# Substitutions in a minibinder against a methylated-DNA methyltransferase

The target was methylated-DNA-[protein]-cysteine S-methyltransferase from Methanomicrobiaceae.

Target sequence: MHEGSCPFGLWHVHVAWEGDLVSGVCFLRHPASGGVPEQFTRYLAGDVTGLDGLHSVAVEGESLFARIYRAVQEVPYGETTTYGEVARRVGTVPRVVGTAMRLNPTPLVVPCHRVVAKDGPGGFSPSPELKQALLSMEKGKRTY

Starting binder: MSKEERKEREFRELVEKFLARLFLLAEKIRERGNGKPNERDIRELRSIVRFFRRRLIDFLLSD

A model of the two together, with the target as the first chain:
Amino acid sequence: MHEGSCPFGLWHVHVAWEGDLVSGVCFLRHPASGGVPEQFTRYLAGDVTGLDGLHSVAVEGESLFARIYRAVQEVPYGETTTYGEVARRVGTVPRVVGTAMRLNPTPLVVPCHRVVAKDGPGGFSPSPELKQALLSMEKGKRTY
Amino acid sequence: MSKEERKEREFRELVEKFLARLFLLAEKIRERGNGKPNERDIRELRSIVRFFRRRLIDFLLSD
Repeated sequence: MHEGSCPFGLWHVHVAWEGDLVSGVCFLRHPASGGVPEQFTRYLAGDVTGLDGLHSVAVEGESLFARIYRAVQEVPYGETTTYGEVARRVGTVPRVVGTAMRLNPTPLVVPCHRVVAKDGPGGFSPSPELKQALLSMEKGKRTY
Repeated sequence: MSKEERKEREFRELVEKFLARLFLLAEKIRERGNGKPNERDIRELRSIVRFFRRRLIDFLLSD
């Protein structure tokens, strides 16, 4: 199991992985030693295919959360969906989807930032500023 | 939201991610037919704990 971090604006993306399987992702204000898979560096530079080929531990199995994360993975780069739409697809309620987004162990590979509230920016999870930066980057804007 | 409220939320969310990751490992072990942890599960647990322990401590030491 490898770990490291890479910068994204004032944030650092911390990753735990083995081969193509990503085990953890979190966002912190400080770096850690070690690099990350090249796919993360490419994605954070705005490459629409950057994360292709990486897999998440969170989507394995048949739990409700795994089904939610797989549905979220279907949201294309540069697009968004709503908590309600994801809930409808998997047969649950929007509050449960919101909890799954907050507890997502591998953001980016499971693109929870692409799930938004129908009539607003959504809640604070994972971080409104970072969420907005990622969405803006995916629409072709510099976010650093 | 104030700086202090934002920092408290960020720490709480990091703790929640750690716990969620641990529960994922526990679920994986339970879903396996015999439900018995093996050497790979122990290595995975060590890696999860190392990753989050370092980051949780660094967060508390930061301003």

All structures and outcomes below came from computation, not from experiment.

## Step 1: A20F and L61E

In the binder's first helix, Ala20 touched target Leu103, while Leu61, in the second helix, had no lasting contact. Let's talk about the pair A20F and L61E: it was predicted to help binding, and the variant became the template.

Phe20 kept target Leu103 and reached Phe65, which binder Phe23 now also touched. Glu61 made no stable contact. The larger ring probably covered more of this hydrophobic patch, although neither substitution was tested alone.

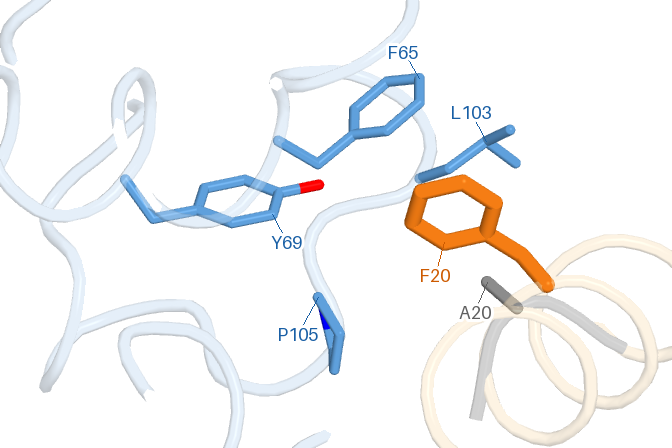
A20F near target Phe65, Tyr69, Leu103 and Pro105, with the old side chain gray, the new one orange and the target's residues blue. Only one of the repeated predictions is pictured each time, with dashes for its possible hydrogen bonds; the text follows the consensus of the predictions, so the two can differ.

## Step 2: L14A and F20I

Binder Leu14 lay against target Leu28, and Phe20 against target Phe65 and Leu103. Due to L14A and F20I, the predicted interaction was severely undermined.

The binder could no longer be placed reliably. Shrinking two hydrophobic side chains may have removed too much packing, and the template stayed.

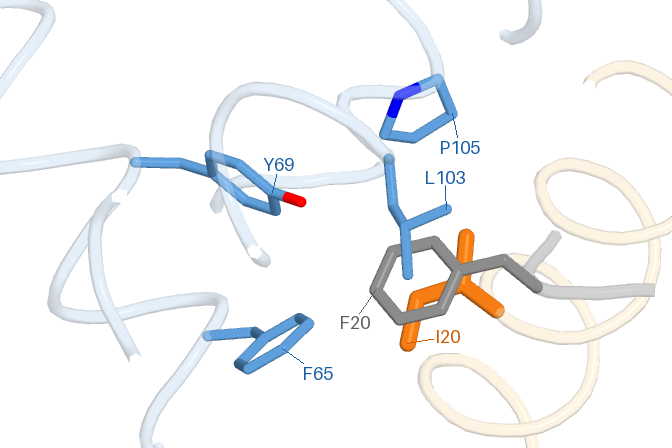
F20I near target Phe65, Tyr69, Leu103 and Pro105.

## Step 3: R50K and R54Y

In the binder's second helix, Arg50 rested on target Glu3, and Arg54 formed a salt bridge with it. The computed effect of R50K and R54Y on binding was about neutral, so neither was kept.

Lys50 still touched target Glu3, while Tyr54 met Ala32. New contacts, including a salt bridge from binder Arg43 to target Glu18, may have offset the lost one.

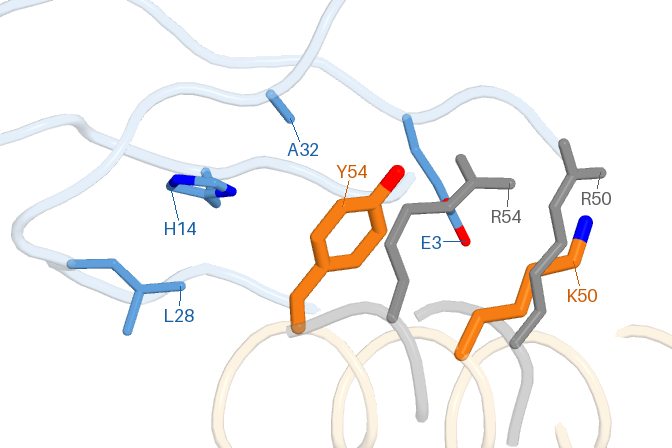
R54Y and R50K near target Glu3, His14, Leu28 and Ala32.

## Step 4: R21K and F23Y

Binder Arg21 hydrogen-bonded to the backbone of target Ser23 and touched Val57 and Pro105. Binder Phe23 contacted target Phe65. Introducing R21K and F23Y decreased the predicted affinity, and both were dropped.

Lys21 retained only target Pro105, and Tyr23 stayed on Phe65. The salt bridge between binder Glu10 and target Arg29 also disappeared, so the cost was hard to locate.

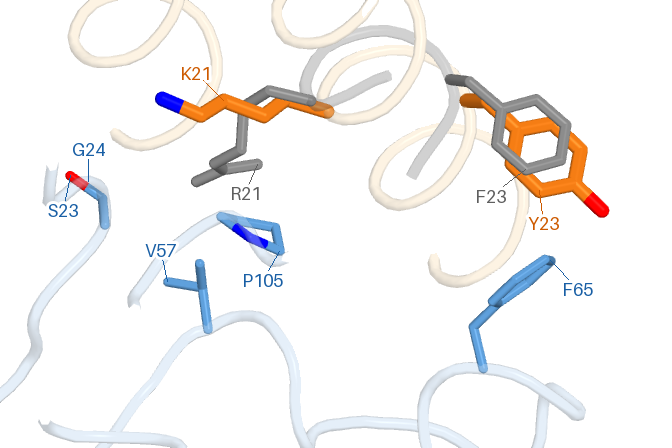
R21K and F23Y near target Ser23, Val57, Phe65 and Pro105.

## Step 5: F51K and R55S

Binder Phe51 covered target strand residues Glu3, His14, Val15, Ala16 and Cys26. Binder Arg55 paired with target Glu3, hydrogen-bonded to His14 and touched Leu28. As far as modelled binding went, F51K and R55S were highly detrimental and were discarded.

No dependable binding arrangement emerged. Burying lysine's charge against a largely nonpolar surface was probably costly, and serine was probably too short to replace arginine.

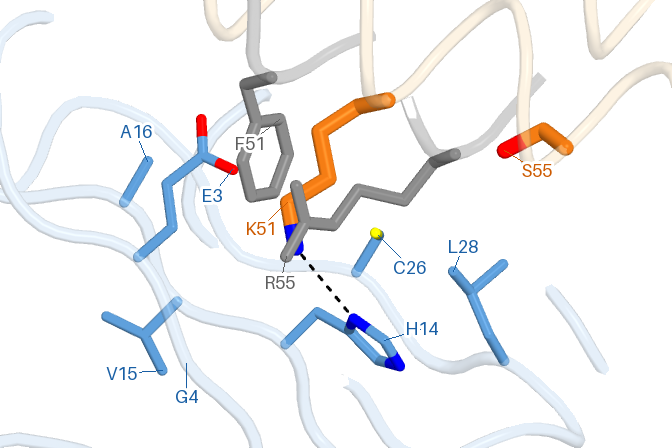
F51K and R55S near target Glu3, His14, Ala16, Cys26 and Leu28.

## Step 6: R21E and F51M

Binder Arg21 still contacted target Ser23, Val57 and Pro105, and Phe51 still spanned the target strands. R21E and F51M strengthened predicted binding, giving a new template.

Glu21 touched only target Pro105, while Met51 settled on Ala16, Gly24 and Cys26. Binder Glu16 and Lys17 gained contact with target Leu103, and binder Lys28 hydrogen-bonded to the backbone of target Val57. Flexible, nonpolar methionine may have let the helices seat better, but the credit belonged to the pair.

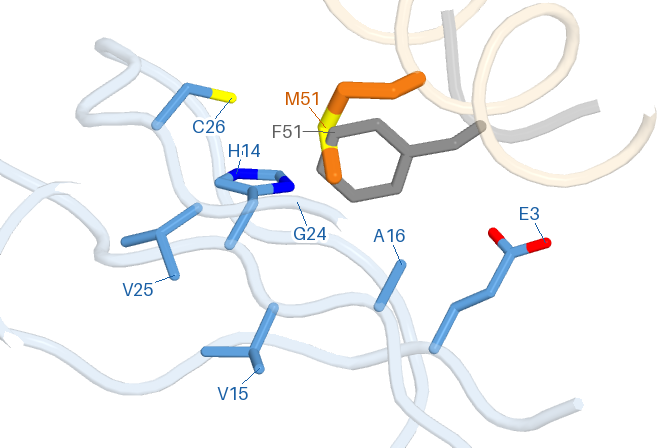
F51M near target His14, Ala16, Gly24 and Cys26.

## Step 7: E27L and K28R

Binder Glu27 had no regular partner, whereas Lys28 bonded to the backbone of target Val57 and formed a salt bridge with Glu60. Let's consider E27L and K28R: together they were predicted to hurt binding badly, and neither was retained.

The binder's position became uncertain. The contacts did not explain this, since arginine preserved the positive charge.

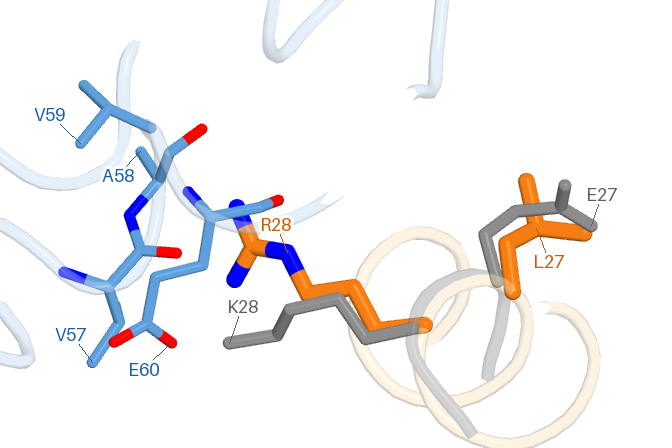
K28R and E27L, laid onto the template's pose, near target Val57, Ala58, Val59 and Glu60.

## Step 8: K28M and R50F

Binder Lys28 and Arg50 formed salt bridges with target Glu60 and Glu3, respectively. Due to K28M and R50F, the modelled interaction was greatly weakened, and the template stood.

Met28 only grazed target Ser63, while Phe50 spread over the strands around Ala16. The binder shifted, and its Phe20 lost target Phe65. The added hydrophobic contact apparently could not repay two lost charge pairs and the displacement.

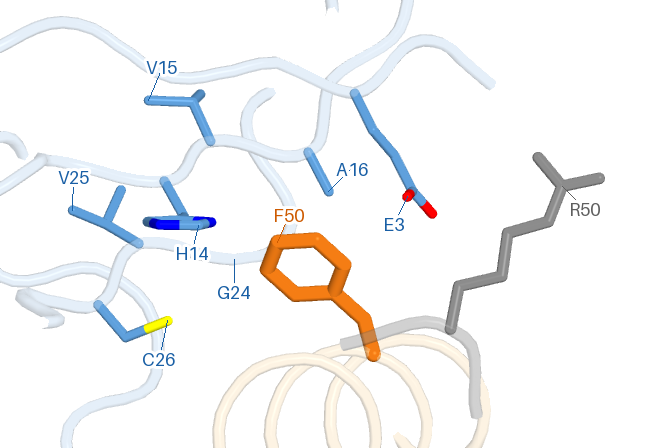
R50F near target Glu3, His14, Val15, Ala16 and Gly24.

## Step 9: K17Y and E31H

Binder Lys17 leaned on target Leu103, and Glu31 hydrogen-bonded to the backbone of target Glu62 and Ser63. The predicted effect of K17Y and E31H was strongly negative, so both were set aside.

No trustworthy complex resulted. A carboxylate accepts backbone hydrogen bonds well, and histidine may have been a poor replacement, though tyrosine's bulk could also have interfered.

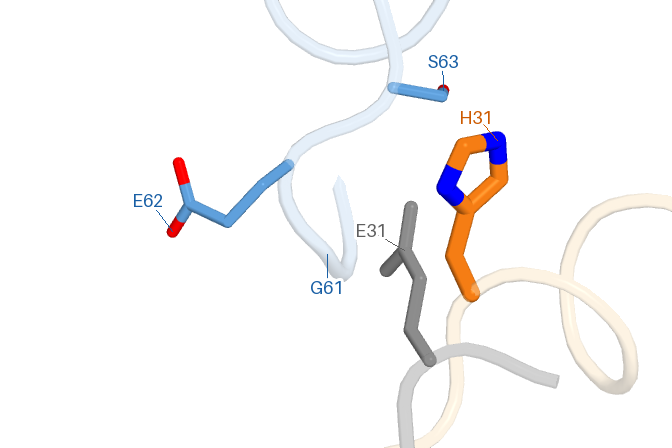
E31H near target Gly61, Glu62 and Ser63.

## Step 10: R54Y and D58Y

Binder Arg54 engaged target Glu3 and His14. Binder Asp58 formed a salt bridge with target Arg29 and hydrogen bonds with Arg29 and His30. Introducing R54Y and D58Y lowered the computed affinity, and the variant was dropped.

Tyr54 touched target His14 and Leu28. Tyr58 kept one backbone hydrogen bond but no salt bridge, and binder Glu10 also lost target Arg29. Since R54Y had been tolerated in step 3, losing the aspartate was the likelier cause.

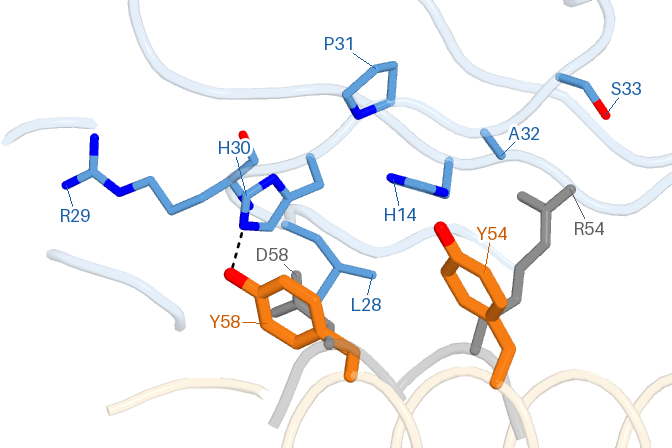
R54Y and D58Y near target His14, Leu28, Arg29 and His30.

## Step 11: S2T and K28R

Binder Ser2, in a loop, had no persistent contact, while Lys28 held target Val57 and Glu60. For predicted binding, S2T and K28R were essentially neutral, and the template remained.

Thr2 stayed off the interface. Arg28 kept the backbone hydrogen bond and touched both target residues, though without the salt bridge. This tolerance pointed to E27L, alone or in combination, as the problem in step 7.

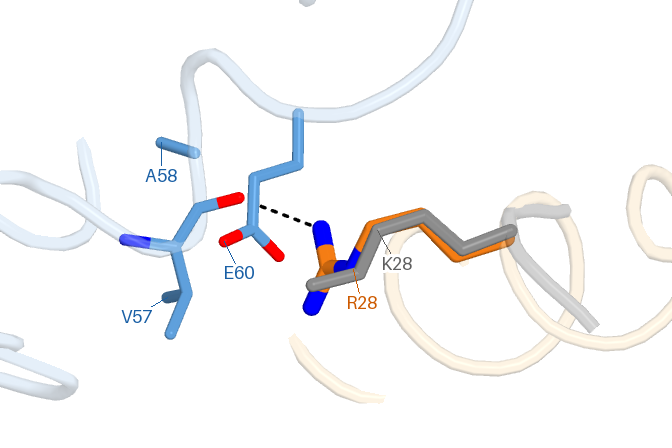
K28R near target Val57, Ala58 and Glu60.

## Step 12: K28R and R54A

Binder Lys28 again contacted target Val57 and Glu60, and Arg54 contacted target Glu3 and His14. K28R and R54A left predicted binding about unchanged and were not adopted.

Arg28 behaved as before, while Ala54 scarcely reached target Leu28. Removing nearly the whole side chain at so little cost suggested that the salt bridge from binder Arg54 was dispensable.

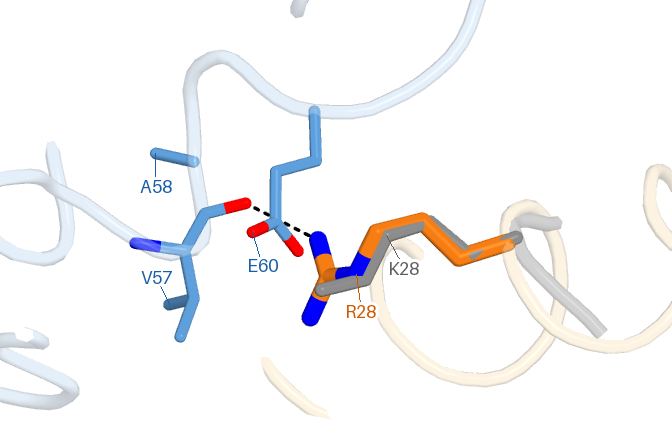
K28R beside target Val57, Ala58 and Glu60.

## Step 13: E8A and K17S

Binder Glu8 lacked a steady partner, and Lys17 touched target Leu103. Let's turn to E8A and K17S: they were not predicted to change binding appreciably, so the template stayed.

Ala8 made no lasting contact, and Ser17 just brushed target Leu103. The lysine's packing therefore seemed to contribute little.

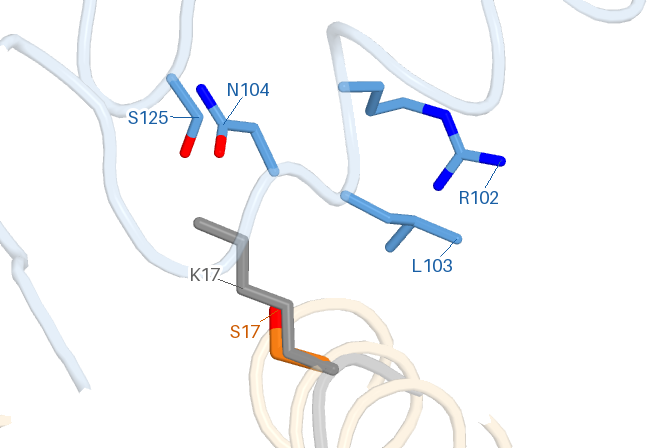
K17S near target Arg102, Leu103, Asn104 and Ser125.

## Step 14: L24M and R54Y

Binder Leu24 sat against target Phe65 and Pro105, and Arg54 against target Glu3 and His14. With L24M and R54Y, the modelled interaction was largely undisturbed, and neither was carried forward.

Met24 touched target Ala58, Phe65 and Tyr69, while Tyr54 met His14 and Ala32. One nonpolar side chain apparently stood in for another at position 24.

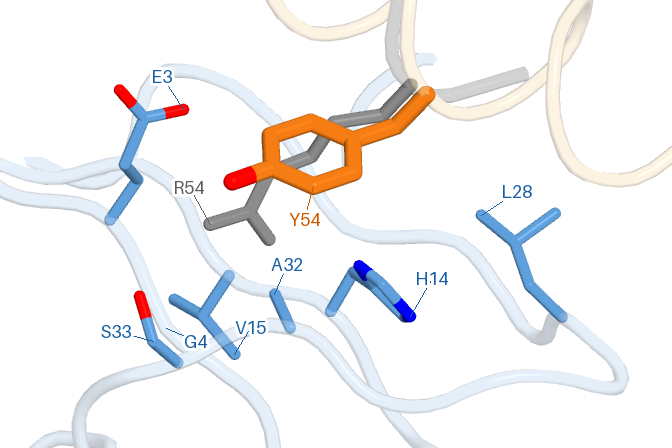
R54Y near target Glu3, His14, Leu28 and Ala32.

## Step 15: F20W and R54Y

Binder Phe20 covered target Phe65 and Leu103, while Arg54 bonded to target Glu3 and His14. The computed effect of F20W and R54Y was roughly neutral, leaving the template in place.

Trp20 kept both partners, added target Pro105 and hydrogen-bonded to Tyr69. Tyr54 again met target His14 and Ala32. The patch seemed to accommodate a larger ring without rewarding it.

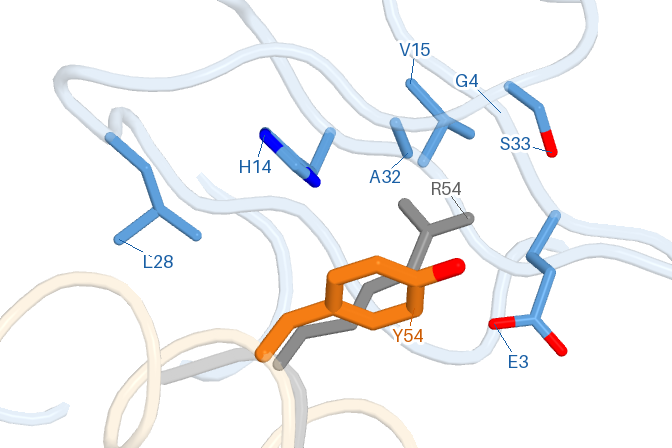
R54Y beside target Glu3, His14, Leu28 and Ala32.

## Step 16: S47Y and R54Q

Binder Ser47 touched target Met1 and hydrogen-bonded to Ser23, and Arg54 engaged target Glu3 and His14. Introducing S47Y and R54Q reduced the expected affinity, and both were discarded.

Tyr47 spread across target Met1, Glu3, Ala16, Ser23 and Gly24 without that hydrogen bond, and Gln54 had no stable partner. The binder shifted. Since position 54 had tolerated even alanine, the bulky tyrosine was the likelier cause.

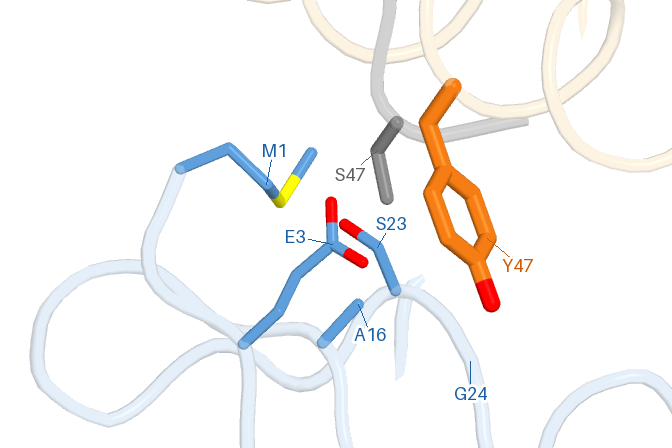
S47Y near target Met1, Glu3, Ala16, Ser23 and Gly24.

## Step 17: F20W and S62P

Binder Phe20 contacted target Phe65 and Leu103, and Ser62, in the terminal loop, hydrogen-bonded to target Arg29. As far as predicted binding went, F20W and S62P were about neutral and were not kept.

Trp20 again bonded to target Tyr69 and also reached Thr99 and Ala100. Pro62 bonded through its backbone to target His30, while binder Asp58 lost its salt bridge to target Arg29. Gains and losses may have cancelled.

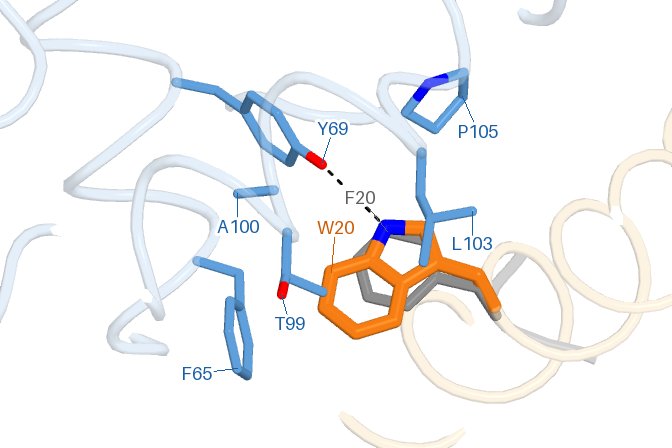
F20W near target Phe65, Tyr69, Thr99, Ala100 and Leu103.

## Step 18: F20M and E44K

Binder Phe20 lay on target Phe65 and Leu103. Binder Glu44 touched target Val57, close to the like-charged Glu60. F20M and E44K sharply weakened predicted binding, and the template was retained.

Lys44 still touched target Val57, but Met20 reached only Leu103, and binder Phe23 also lost target Phe65. Losing the aromatic cluster probably outweighed any relief of charge repulsion, although E44K could also have contributed.

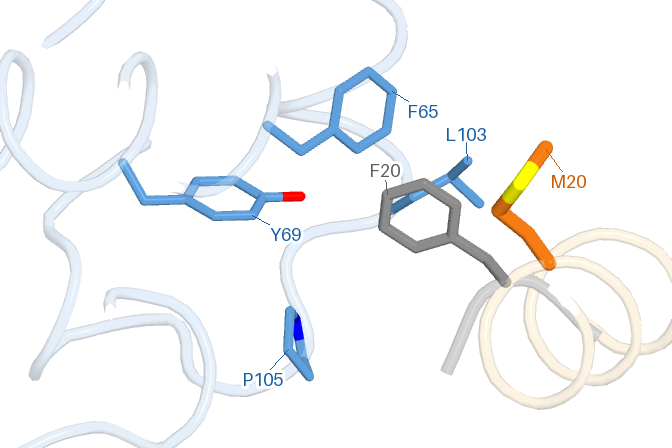
F20M near target Phe65, Tyr69, Leu103 and Pro105.

## The final design and what the target favored

The best design came from step 6 and carried A20F, R21E, F51M and L61E. It was predicted to bind far better than the starting binder, with a confidently modelled interface.

Final binder: MSKEERKEREFRELVEKFLFELFLLAEKIRERGNGKPNERDIRELRSIVRMFRRRLIDFLESD

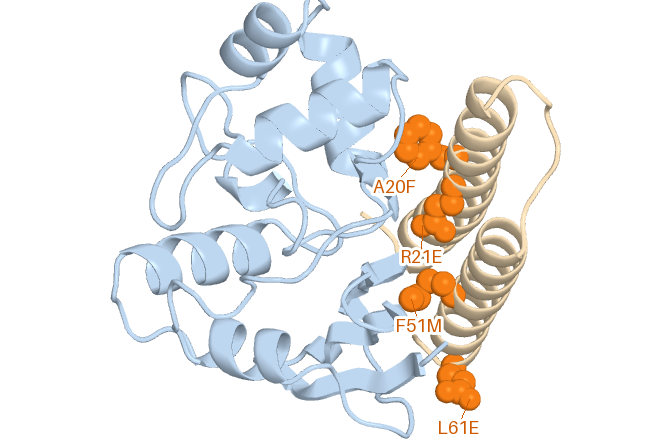
The final complex, with the target pale blue, the binder pale orange and side chains that differ from the start as orange spheres.

The predictions favored two hydrophobic anchors. One was an aromatic ring, phenylalanine or tryptophan, at binder position 20, supported by Phe23 and a nonpolar residue at 24, on the target patch formed by Phe65, Leu103 and Pro105. The other was a nonpolar residue at binder position 51, methionine in the best design, over target Ala16, Gly24 and Cys26.

Around these anchors, they favored lysine or arginine at binder position 28 for the target Val57 backbone, Glu31 for the target Glu62 and Ser63 backbone, Arg50 opposite target Glu3, a small Ser47, and Asp58 beside target Arg29 and His30. Binder position 54 was permissive, and position 17 accepted serine.

They disfavored variants with isoleucine or methionine at binder position 20, a charge at 51, leucine at 27, or aromatic rings at 47, 50 or 58. Because substitutions came in pairs, each of these single-position preferences remained an inference.